Interviewer: The target is ferrous iron transport protein A from the Terrabacteria group.
Target sequence: MILPIANTERDYVILEVAGTDKLRQYLASLGIIKGKSLRIMSQGKTGTIILVNETRLALNYDIAKLITIA
Starting antibody Fv, VH then VL, each chain numbered sequentially from its first residue: VH: QVQLQQSGAELVKPGASVKISCKASGVNIDRDTINWVKQRPGKGLEWIGQINLILDKTNYNGKFKGKATLTADKSSSTAYMQLSSLSSEDSAVYFCARQRLVAKLGAMDYWGQGTSVTVSS VL: DIQMTQTTSSLSASLGDRVTISCRASQDIDKYLNWYQQKPDGTVKLLIYYASDLASGVPSRFSGSGSGTDYSLTISNLEQEDIATYFCQQSADLPYTFGGGTKLEIK

The predicted pose of the binder on its target:
Amino acid sequence: MILPIANTERDYVILEVAGTDKLRQYLASLGIIKGKSLRIMSQGKTGTIILVNETRLALNYDIAKLITIA
Amino acid sequence: QVQLQQSGAELVKPGASVKISCKASGVNIDRDTINWVKQRPGKGLEWIGQINLILDKTNYNGKFKGKATLTADKSSSTAYMQLSSLSSEDSAVYFCARQRLVAKLGAMDYWGQGTSVTVSS
Amino acid sequence: DIQMTQTTSSLSASLGDRVTISCRASQDIDKYLNWYQQKPDGTVKLLIYYASDLASGVPSRFSGSGSGTDYSLTISNLEQEDIATYFCQQSADLPYTFGGGTKLEIK
């Protein structure tokens, strides 16, 4: 499922990150890559707040929708 | 150092068009969103729209559809806003502002200096 | 569209004072609220994002709080450089919208 529709206060594993090579490389540098675990802290219409590698990241919706999790 | 440098002031006649540029330096504009904001005395600040270069996506405030057109040139790190069919209501200062795709949820963390547009009859 | 209201349009205080600027949304915005400072020369700078998170390089005398529909910006130990107009902006939904601004003067 895509990140914006997932429940808060749960751990998920990143299955896939869509987008251009540049965007995927940028997200990977922040710890957003296939196989990493994340926790969803907040869901909103314009974005999602996650915890990954003990770091809180705020993702605009346009980015969050590119991330597939399980 | 992050800087957004906007083009200079414009004095134009009703019915004309104007194109405002916003050149980024010290940032990687191709991973970010450029927002455009109108400031009129007494009307406060109005969000016009945004353009995301890496996602090739624009979003407009419905009040500005047909009035404003947002484009960008990744190779020069420059965003553009064209305002068409100008009237006295379009006289304002126009800002461009960067919004990062990650962090600062919808916050505009760097602003251009503003471009004054004056529409005179 | 979400309406943002700053009921105080201007405010006067002394150096070293603590001031609070209020902002109200027409619906719950779940802390998707940002604060900006516009200096008299027109330059604009982000102060606070996500209701309470301090932007990079902003002095700690600035703080934000609130939830739901009611938010505030607090400036402690006012300095001369704090002469500006302060705007709130919601980022919960498009179009983004701003409050009318609160002009701060130091007497």
């Amino acid at each position: 499922m895509i990140l914006p529709i997932a429940n808060t206060e749960r751990d998920y594993v990143i299955l896939e990150v869509a987008g251009t090579d540049k965007l995927r490389q940028y997200l990977a540098s922040l710890g957003i890559i296939k196989g990493k675990s994340l926790r969803i802290m907040s869901q909103g219409k314009t974005g999602t707040i996650i915890l990954v590698n003990e770091t809180r990241l705020a993702l605009n919706y346009d980015i969050a929708k590119l991330i597939t999790i399980a | 150092q992050v800087q957004l440098q906007q083009s200079g002031a414009e004095l134009v006649k009703p019915g004309a068009s104007v194109k405002i540029s916003c050149k980024a330096s010290g940032v990687n504009i191709d991973r970010d969103t450029i927002n455009w904001v109108k400031q009129r005395p007494g009307k406060g600040l109005e969000w016009i729209g945004q353009i995301n270069l890496i996602l090739d996506k624009t979003n407009y405030n419905g009040k500005f559809k047909g009035k404003a057109t947002l484009t960008a040139d990744k190779s020069s790190s420059t965003a553009y806003m064209q305002l068409s069919s100008l009237s006295s209501e379009d006289s304002a200062v126009y800002f461009c502002a960067r919004q990062r795709l990650v962090a600062k949820l919808g916050a505009m963390d760097y602003w251009g200096q503003g471009t004054s547009v004056t529409v005179s009859s | 569209d979400i309406q943002m209201t700053q009921t105080t349009s201007s405010l006067s205080a002394s150096l070293g004072d603590r001031v609070t600027i209020s902002c109200r949304a027409s619906q719950d915005i779940d802390k998707y609220l940002n604060w900006y400072q516009q200096k008299p020369d027109g330059t604009v700078k982000l102060l606070i994002y996500y209701a309470s998170d301090l932007a990079s390089g902003v002095p700690s005398r600035f703080s934000g709080s609130g939830s739901g529909t009611d938010y505030s910006l607090t400036i402690s130990n006012l300095e001369q450089e704090d002469i500006a107009t302060y705007f709130c902006q919601q980022s919960a939904d498009l179009p983004y919208t701003f409050g009318g601004g609160t002009k701060l003067e130091i007497k």
Every structure and every verdict on binding here is computed; none of it has been measured in a laboratory. The first mutant is HC N52→I/A103→F, one mutation in CDR-H2 and one in CDR-H3. What do the old residues touch, and what happens?

Designer: The model cannot place the starting antibody on the target with any confidence, so no contacts can be assigned to N52 or A103. The double mutant is more likely to bind, by the model, and becomes the parent sequence. In its pose, HC I52 lies against the target's D62, while HC F103 packs on the target's L57 and pairs backbone to backbone with A58. A plausible reason is added hydrophobic surface, though the two mutations cannot be separated.

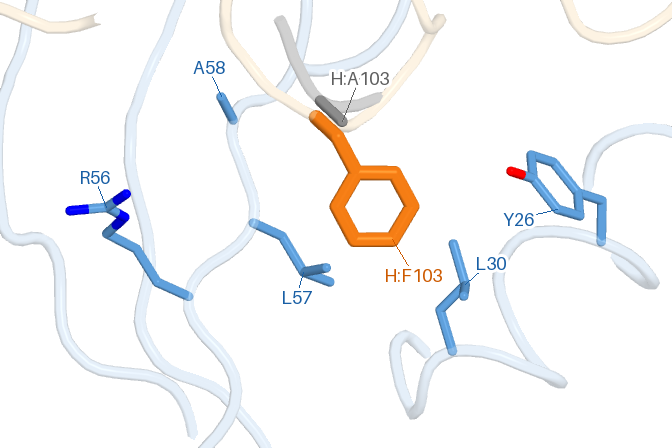
HC A103→F, with the old side chain in gray, the new one in orange and the target's Y26, L30, R56, L57 and A58 in blue. In every panel, a dashed line is a polar contact in that particular model; only those that persist from model to model count as bonds in the text.

Interviewer: Next is LC Y32→R, in CDR-L1. What is the tyrosine doing?

Designer: LC Y32 hydrogen-bonds to the target's S42 and to the backbone of G44, and rests on Q43 and G44. Replacing it is predicted to boost binding, so R32 joins the parent sequence. Yet the arginine keeps only the hydrogen bond to S42, and HC L105 loses its packing on the target's G47. The contact list doesn't explain the gain.

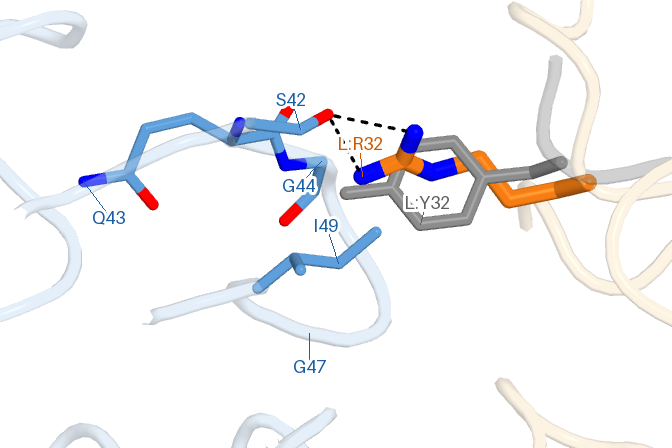
LC Y32→R beside the target's S42, Q43, G44, G47 and I49.

Interviewer: HC D30→S, in CDR-H1, swaps an acid for a small polar residue. What is at stake?

Designer: A salt bridge between HC D30 and the target's K22. The model sees practically no difference in binding, and the parent sequence stays as it is. S30 makes no lasting contact with the target. The charge pair, then, seems to contribute little in this version of the antibody, perhaps because it is exposed to water.

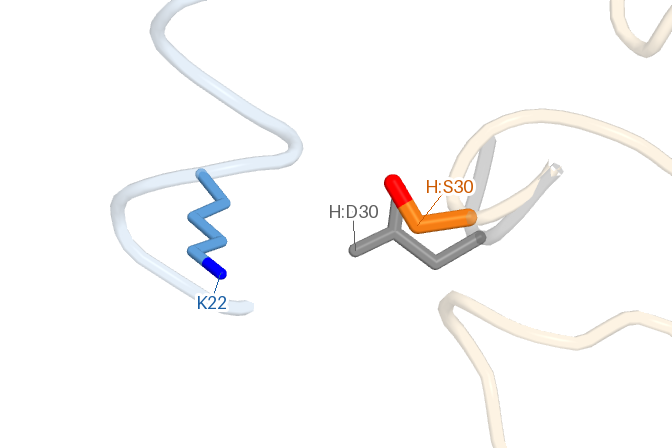
HC D30→S and the target's K22.

Interviewer: Now HC L55→N/V102→L, in CDR-H2 and CDR-H3. What do the two originals hold?

Designer: HC L55 packs on the target's D62 and I63. HC V102 packs on Y26, L30 and L59, with a backbone-to-backbone hydrogen bond to A58. Together the mutations are computed to be unfavorable, and the parent sequence is kept. N55 trades its packing for a hydrogen bond to D62; L102 keeps V102's contacts and adds L57. One candidate cause is the loss of greasy contact at position 55, but the pair doesn't show which mutation does the harm.

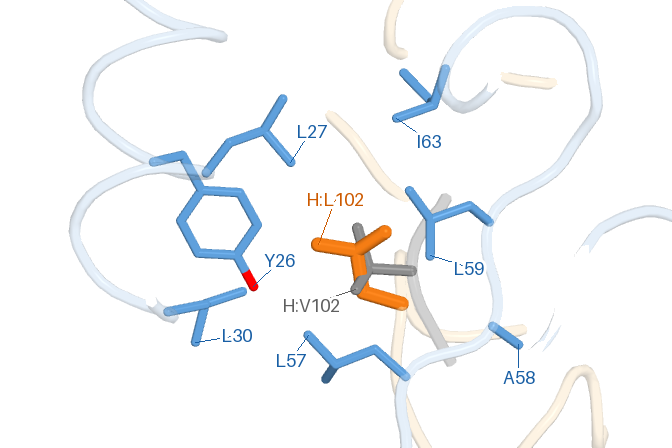
HC V102→L among the target's Y26, L27, L30, L57, A58, L59 and I63.

Interviewer: HC R31→F/T33→I puts two hydrophobic residues into CDR-H1. What was there before?

Designer: HC R31 lies on the target's Y26, and HC T33 has no stable contact. This mutant is more likely to bind, by the model, and it replaces the parent sequence. F31 now covers both K22 and Y26, and I33 reaches N60. HC D30 also packs on K22, LC D93 on K45, and HC L105 on G47 again, although HC V102 gives up its backbone bond to A58. The wider nonpolar contact probably helps, with credit shared between the two mutations.

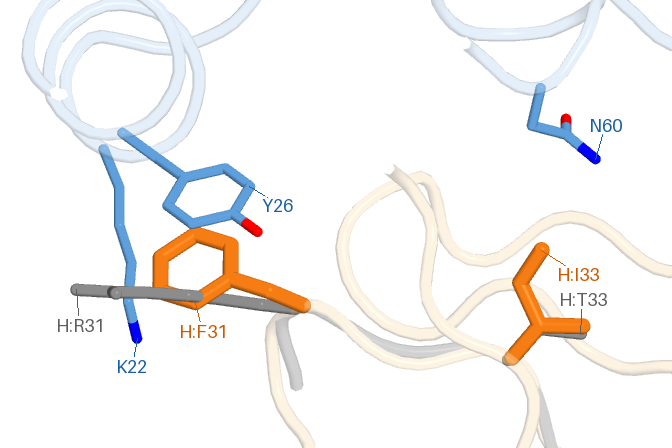
HC R31→F and T33→I near the target's K22, Y26 and N60.

Interviewer: LC R32→Y brings the original tyrosine back, now in the improved background. What might it change?

Designer: LC R32 has its hydrogen bond to the target's S42. Tyrosine is predicted to diminish binding, so arginine remains in the parent sequence. Y32 makes the same bond and also packs on G44, while HC V102 regains Y26 and its backbone bond to A58. By contacts alone the mutant looks richer, so they do not account for the result.

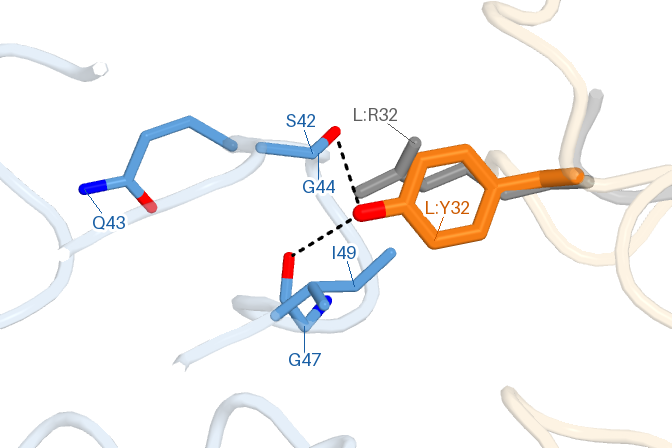
LC R32→Y with the target's S42, Q43, G44, G47 and I49.

Interviewer: What about LC R32→N/Y50→H, in CDR-L1 and CDR-L2?

Designer: LC R32 bonds to the target's S42, and LC Y50 packs on I49. The combination is less likely to bind, by the model, and is set aside. N32 has no steady contact; H50 still packs on I49. The salt bridge from LC D53 to the target's R56 disappears as well. Asparagine's shorter side chain may not reach S42, but two mutations are in play.

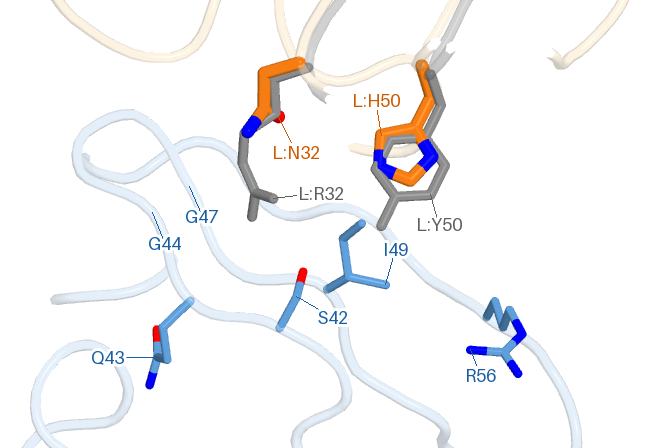
LC R32→N and Y50→H near the target's S42, Q43, G44, G47, I49 and R56.

Interviewer: HC F103→R/A92→V spans both chains, with the valine in LC CDR-L3. What do F103 and A92 contribute?

Designer: HC F103 packs on the target's L57 and shares a backbone-to-backbone hydrogen bond with A58. LC A92 only grazes K45 and T46. The mutant is computed to be unfavorable, leaving the parent sequence unchanged. R103 retains both of F103's contacts, and V92 gains a backbone-to-backbone bond with T46. Placing a charge against the nonpolar L57 is a likely cost, although the valine's share is unknown.

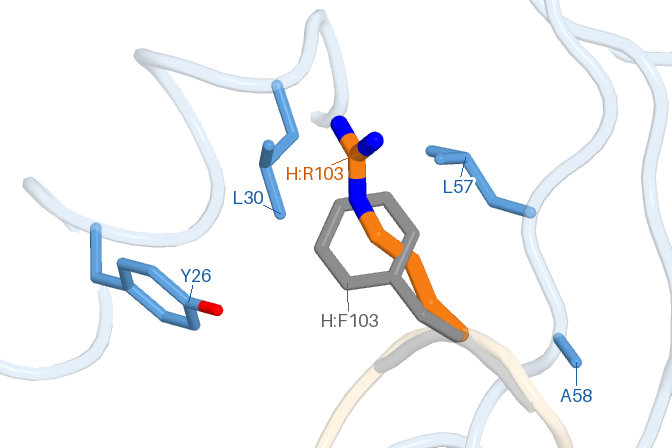
HC F103→R against the target's Y26, L30, L57 and A58.

Interviewer: HC D30→K/D93→W, the tryptophan being in LC CDR-L3, removes two acids. What were they facing?

Designer: Two lysines: HC D30 packs on and forms a salt bridge with the target's K22, and LC D93 does the same with K45. Losing both acids is predicted to diminish binding, and the parent sequence holds. K30 now sits near K22 with the same charge, and HC F31 no longer packs there. W93 still covers K45 but cannot pair with its charge. Electrostatics offers a reasonable explanation for the pair, not for either mutation alone.

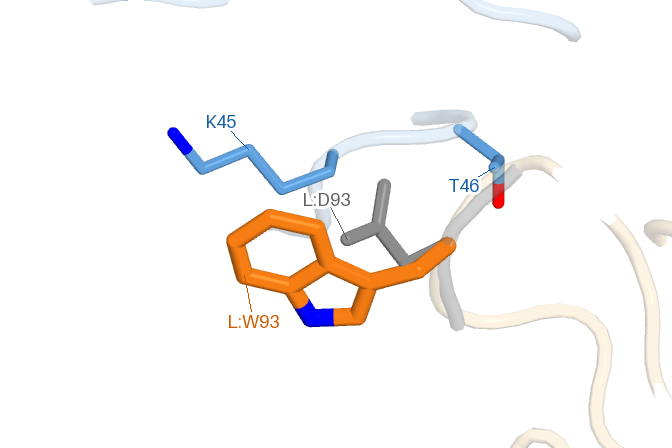
LC D93→W beside the target's K45 and T46.

Interviewer: In CDR-H3, HC Q99→T/V102→W makes one residue smaller and another much larger. What do they touch?

Designer: HC Q99 barely meets the target's N60; HC V102 packs on L30, L57 and L59. The mutant is far less likely to bind, by the model, and is dropped. T99 has no steady contact. W102 keeps only L30 from the old packing, though it gains a backbone-to-backbone bond with A58, and HC L105 loses G47. Tryptophan may simply be too bulky here, but this pair cannot prove it.

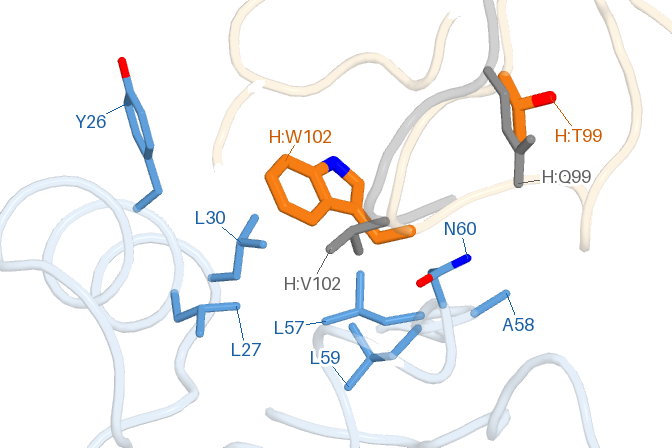
HC V102→W and Q99→T near the target's Y26, L27, L30, L57, A58, L59 and N60.

Interviewer: HC I33→M/K57→Y touches CDR-H1 and CDR-H2. What does the lysine do?

Designer: HC K57 packs on and forms a salt bridge with the target's D62, but it also sits near K65, another positive charge. HC I33 packs on N60. Binding is predicted to be essentially unchanged, so the parent sequence stands. M33 still packs on N60, while Y57 hardly meets D62. HC L105's contact with G47 and LC D53's salt bridge with R56 are lost too. Relief from K65's repulsion might offset the lost salt bridge.

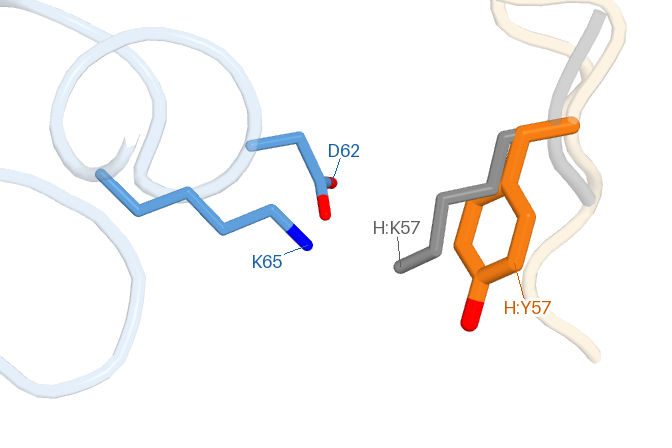
HC K57→Y with the target's D62 and K65.

Interviewer: HC V102→W returns, this time with LC D93→Y. What does the parent have at these positions?

Designer: HC V102 packs on the target's L30, L57 and L59, and LC D93 packs on K45 and pairs with its charge. The mutant is computed to be strongly unfavorable and goes no further. W102 packs on Y26 and L30 and has the backbone bond to A58, but misses L57 and L59. Y93 keeps the packing without the salt bridge. Excess bulk at 102 is again a fair suspicion, with the lost charge pair a possible contributor.

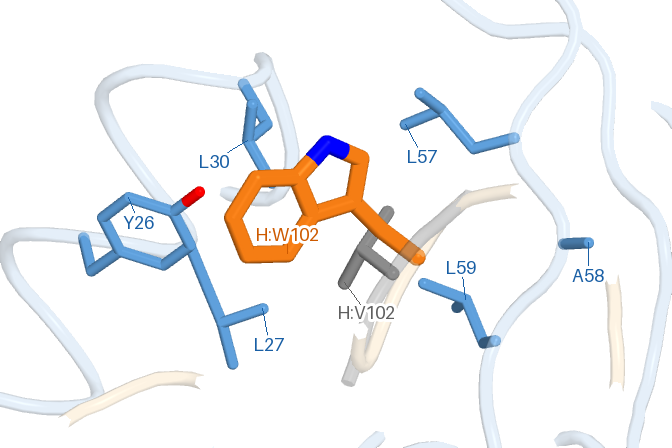
HC V102→W among the target's Y26, L27, L30, L57, A58 and L59.

Interviewer: HC N59→G/R32→D combines CDR-H2 with LC CDR-L1. What do those residues offer?

Designer: HC N59 just brushes the target's D62, and LC R32 hydrogen-bonds to S42. Together the mutations are predicted to diminish binding, and the parent sequence is retained. Neither G59 nor D32 makes a steady contact. HC L101 gains N60, but LC L94 loses T46. The missing bond to S42 may matter, though the glycine clouds the reading.

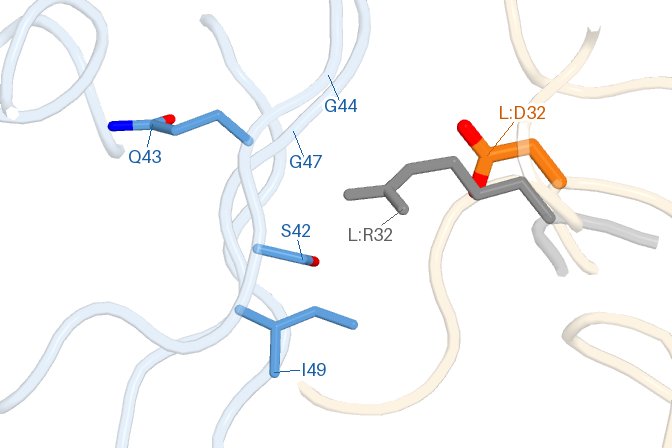
LC R32→D near the target's S42, Q43, G44, G47 and I49.

Interviewer: LC R32→N can be judged by itself here. Does anything else move?

Designer: No other contact change stands out; the parent's R32 bonds to the target's S42. The single mutant is less likely to bind, by the model, so arginine stays. N32 has no steady contact, and its shorter reach is the probable reason. Here the effect belongs to position 32 alone.

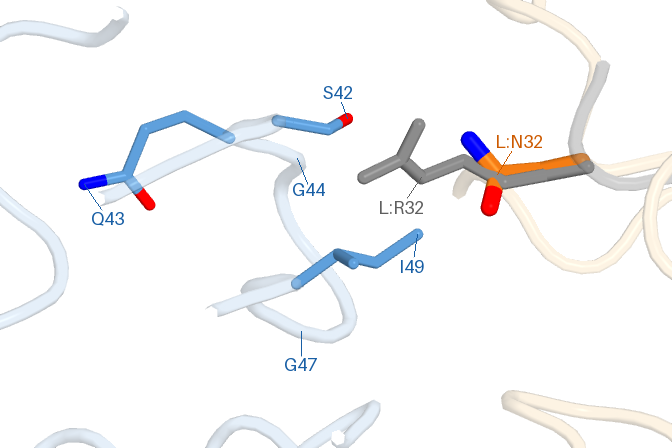
LC R32→N with the target's S42, Q43, G44, G47 and I49.

Interviewer: HC V102→A trims the CDR-H3 valine. What would be given up?

Designer: Packing on the target's L30, L57 and L59. Even so, the mutation is computed to be favorable, and A102 enters the parent sequence. Alanine shows none of that packing but forms a backbone-to-backbone hydrogen bond with A58. A smaller side chain may let the loop settle more comfortably, which would also suit the results with leucine and tryptophan here.

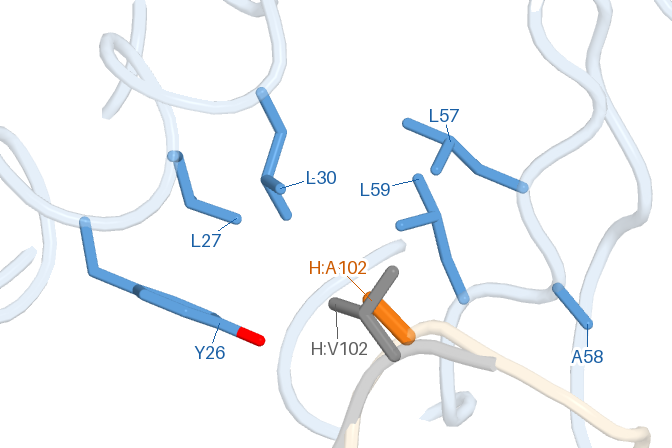
HC V102→A facing the target's Y26, L27, L30, L57, A58 and L59.

Interviewer: And HC F103→L, next door, which replaces an aromatic ring with a smaller hydrophobic side chain?

Designer: HC F103 packs on the target's L30 and L57 and has a backbone-to-backbone bond with A58. Leucine is predicted to diminish binding severely, so the parent sequence keeps phenylalanine. L103 holds the backbone bond but loses both packing contacts. LC R32 gains a bond to the backbone of G47, and HC K57 moves away from K65, without rescuing the mutant. The ring's broader surface is the likely difference.

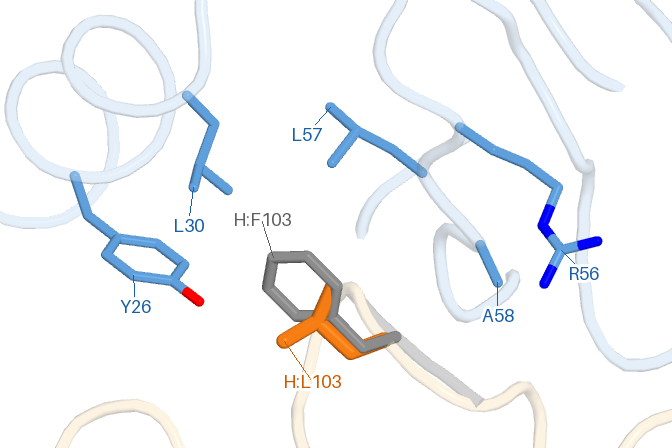
HC F103→L near the target's Y26, L30, R56, L57 and A58.

Interviewer: Which sequence ends up best?

Designer: The parent carrying HC A102, which is far more likely to bind than the starting antibody, by the model. It combines HC R31→F/T33→I/N52→I/V102→A/A103→F with LC Y32→R.
Final antibody Fv, VH then VL: VH: QVQLQQSGAELVKPGASVKISCKASGVNIDFDIINWVKQRPGKGLEWIGQIILILDKTNYNGKFKGKATLTADKSSSTAYMQLSSLSSEDSAVYFCARQRLAFKLGAMDYWGQGTSVTVSS VL: DIQMTQTTSSLSASLGDRVTISCRASQDIDKRLNWYQQKPDGTVKLLIYYASDLASGVPSRFSGSGSGTDYSLTISNLEQEDIATYFCQQSADLPYTFGGGTKLEIK

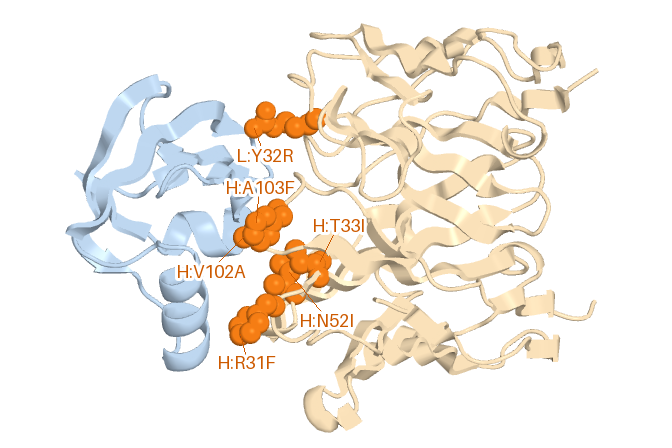
The whole final complex, with the target in pale blue, the antibody in pale orange and the side chains that differ from the start as orange spheres.

Interviewer: So what does this target want from a binder?

Designer: The predictions favor a snug, mostly nonpolar heavy chain with polar and charged contacts around it. HC 103 wants an aromatic: phenylalanine covers the target's L30 and L57, leucine alone is much worse, and arginine fares poorly in a double mutant. HC 102 wants something small. Alanine beats valine directly, while leucine and tryptophan appear only in losing combinations.

In CDR-H1, F31 and I33 cover K22, Y26 and N60, but their benefit was seen only jointly. In CDR-H2, I52, I54 and L55 supply nonpolar contact along K22, L23, D62 and I63; swapping L55 for asparagine is suspect, not proven harmful.

LC 32 favors arginine, which bonds to S42. Tyrosine and asparagine each do worse alone, and aspartate does worse alongside another mutation. Tyrosine's failure shows that keeping the S42 bond is not enough.

Acids suit the lysines: HC D30 faces K22 and LC D93 faces K45. Avoid removing both, although serine at HC 30 alone was neutral in an earlier parent. LC D53 pairs with R56, and HC K57 with D62, but K57 looks replaceable, since tyrosine there, together with I33→M, changes little. Above all, the predictions advise against bulk at HC 102 and against losing the ring at HC 103.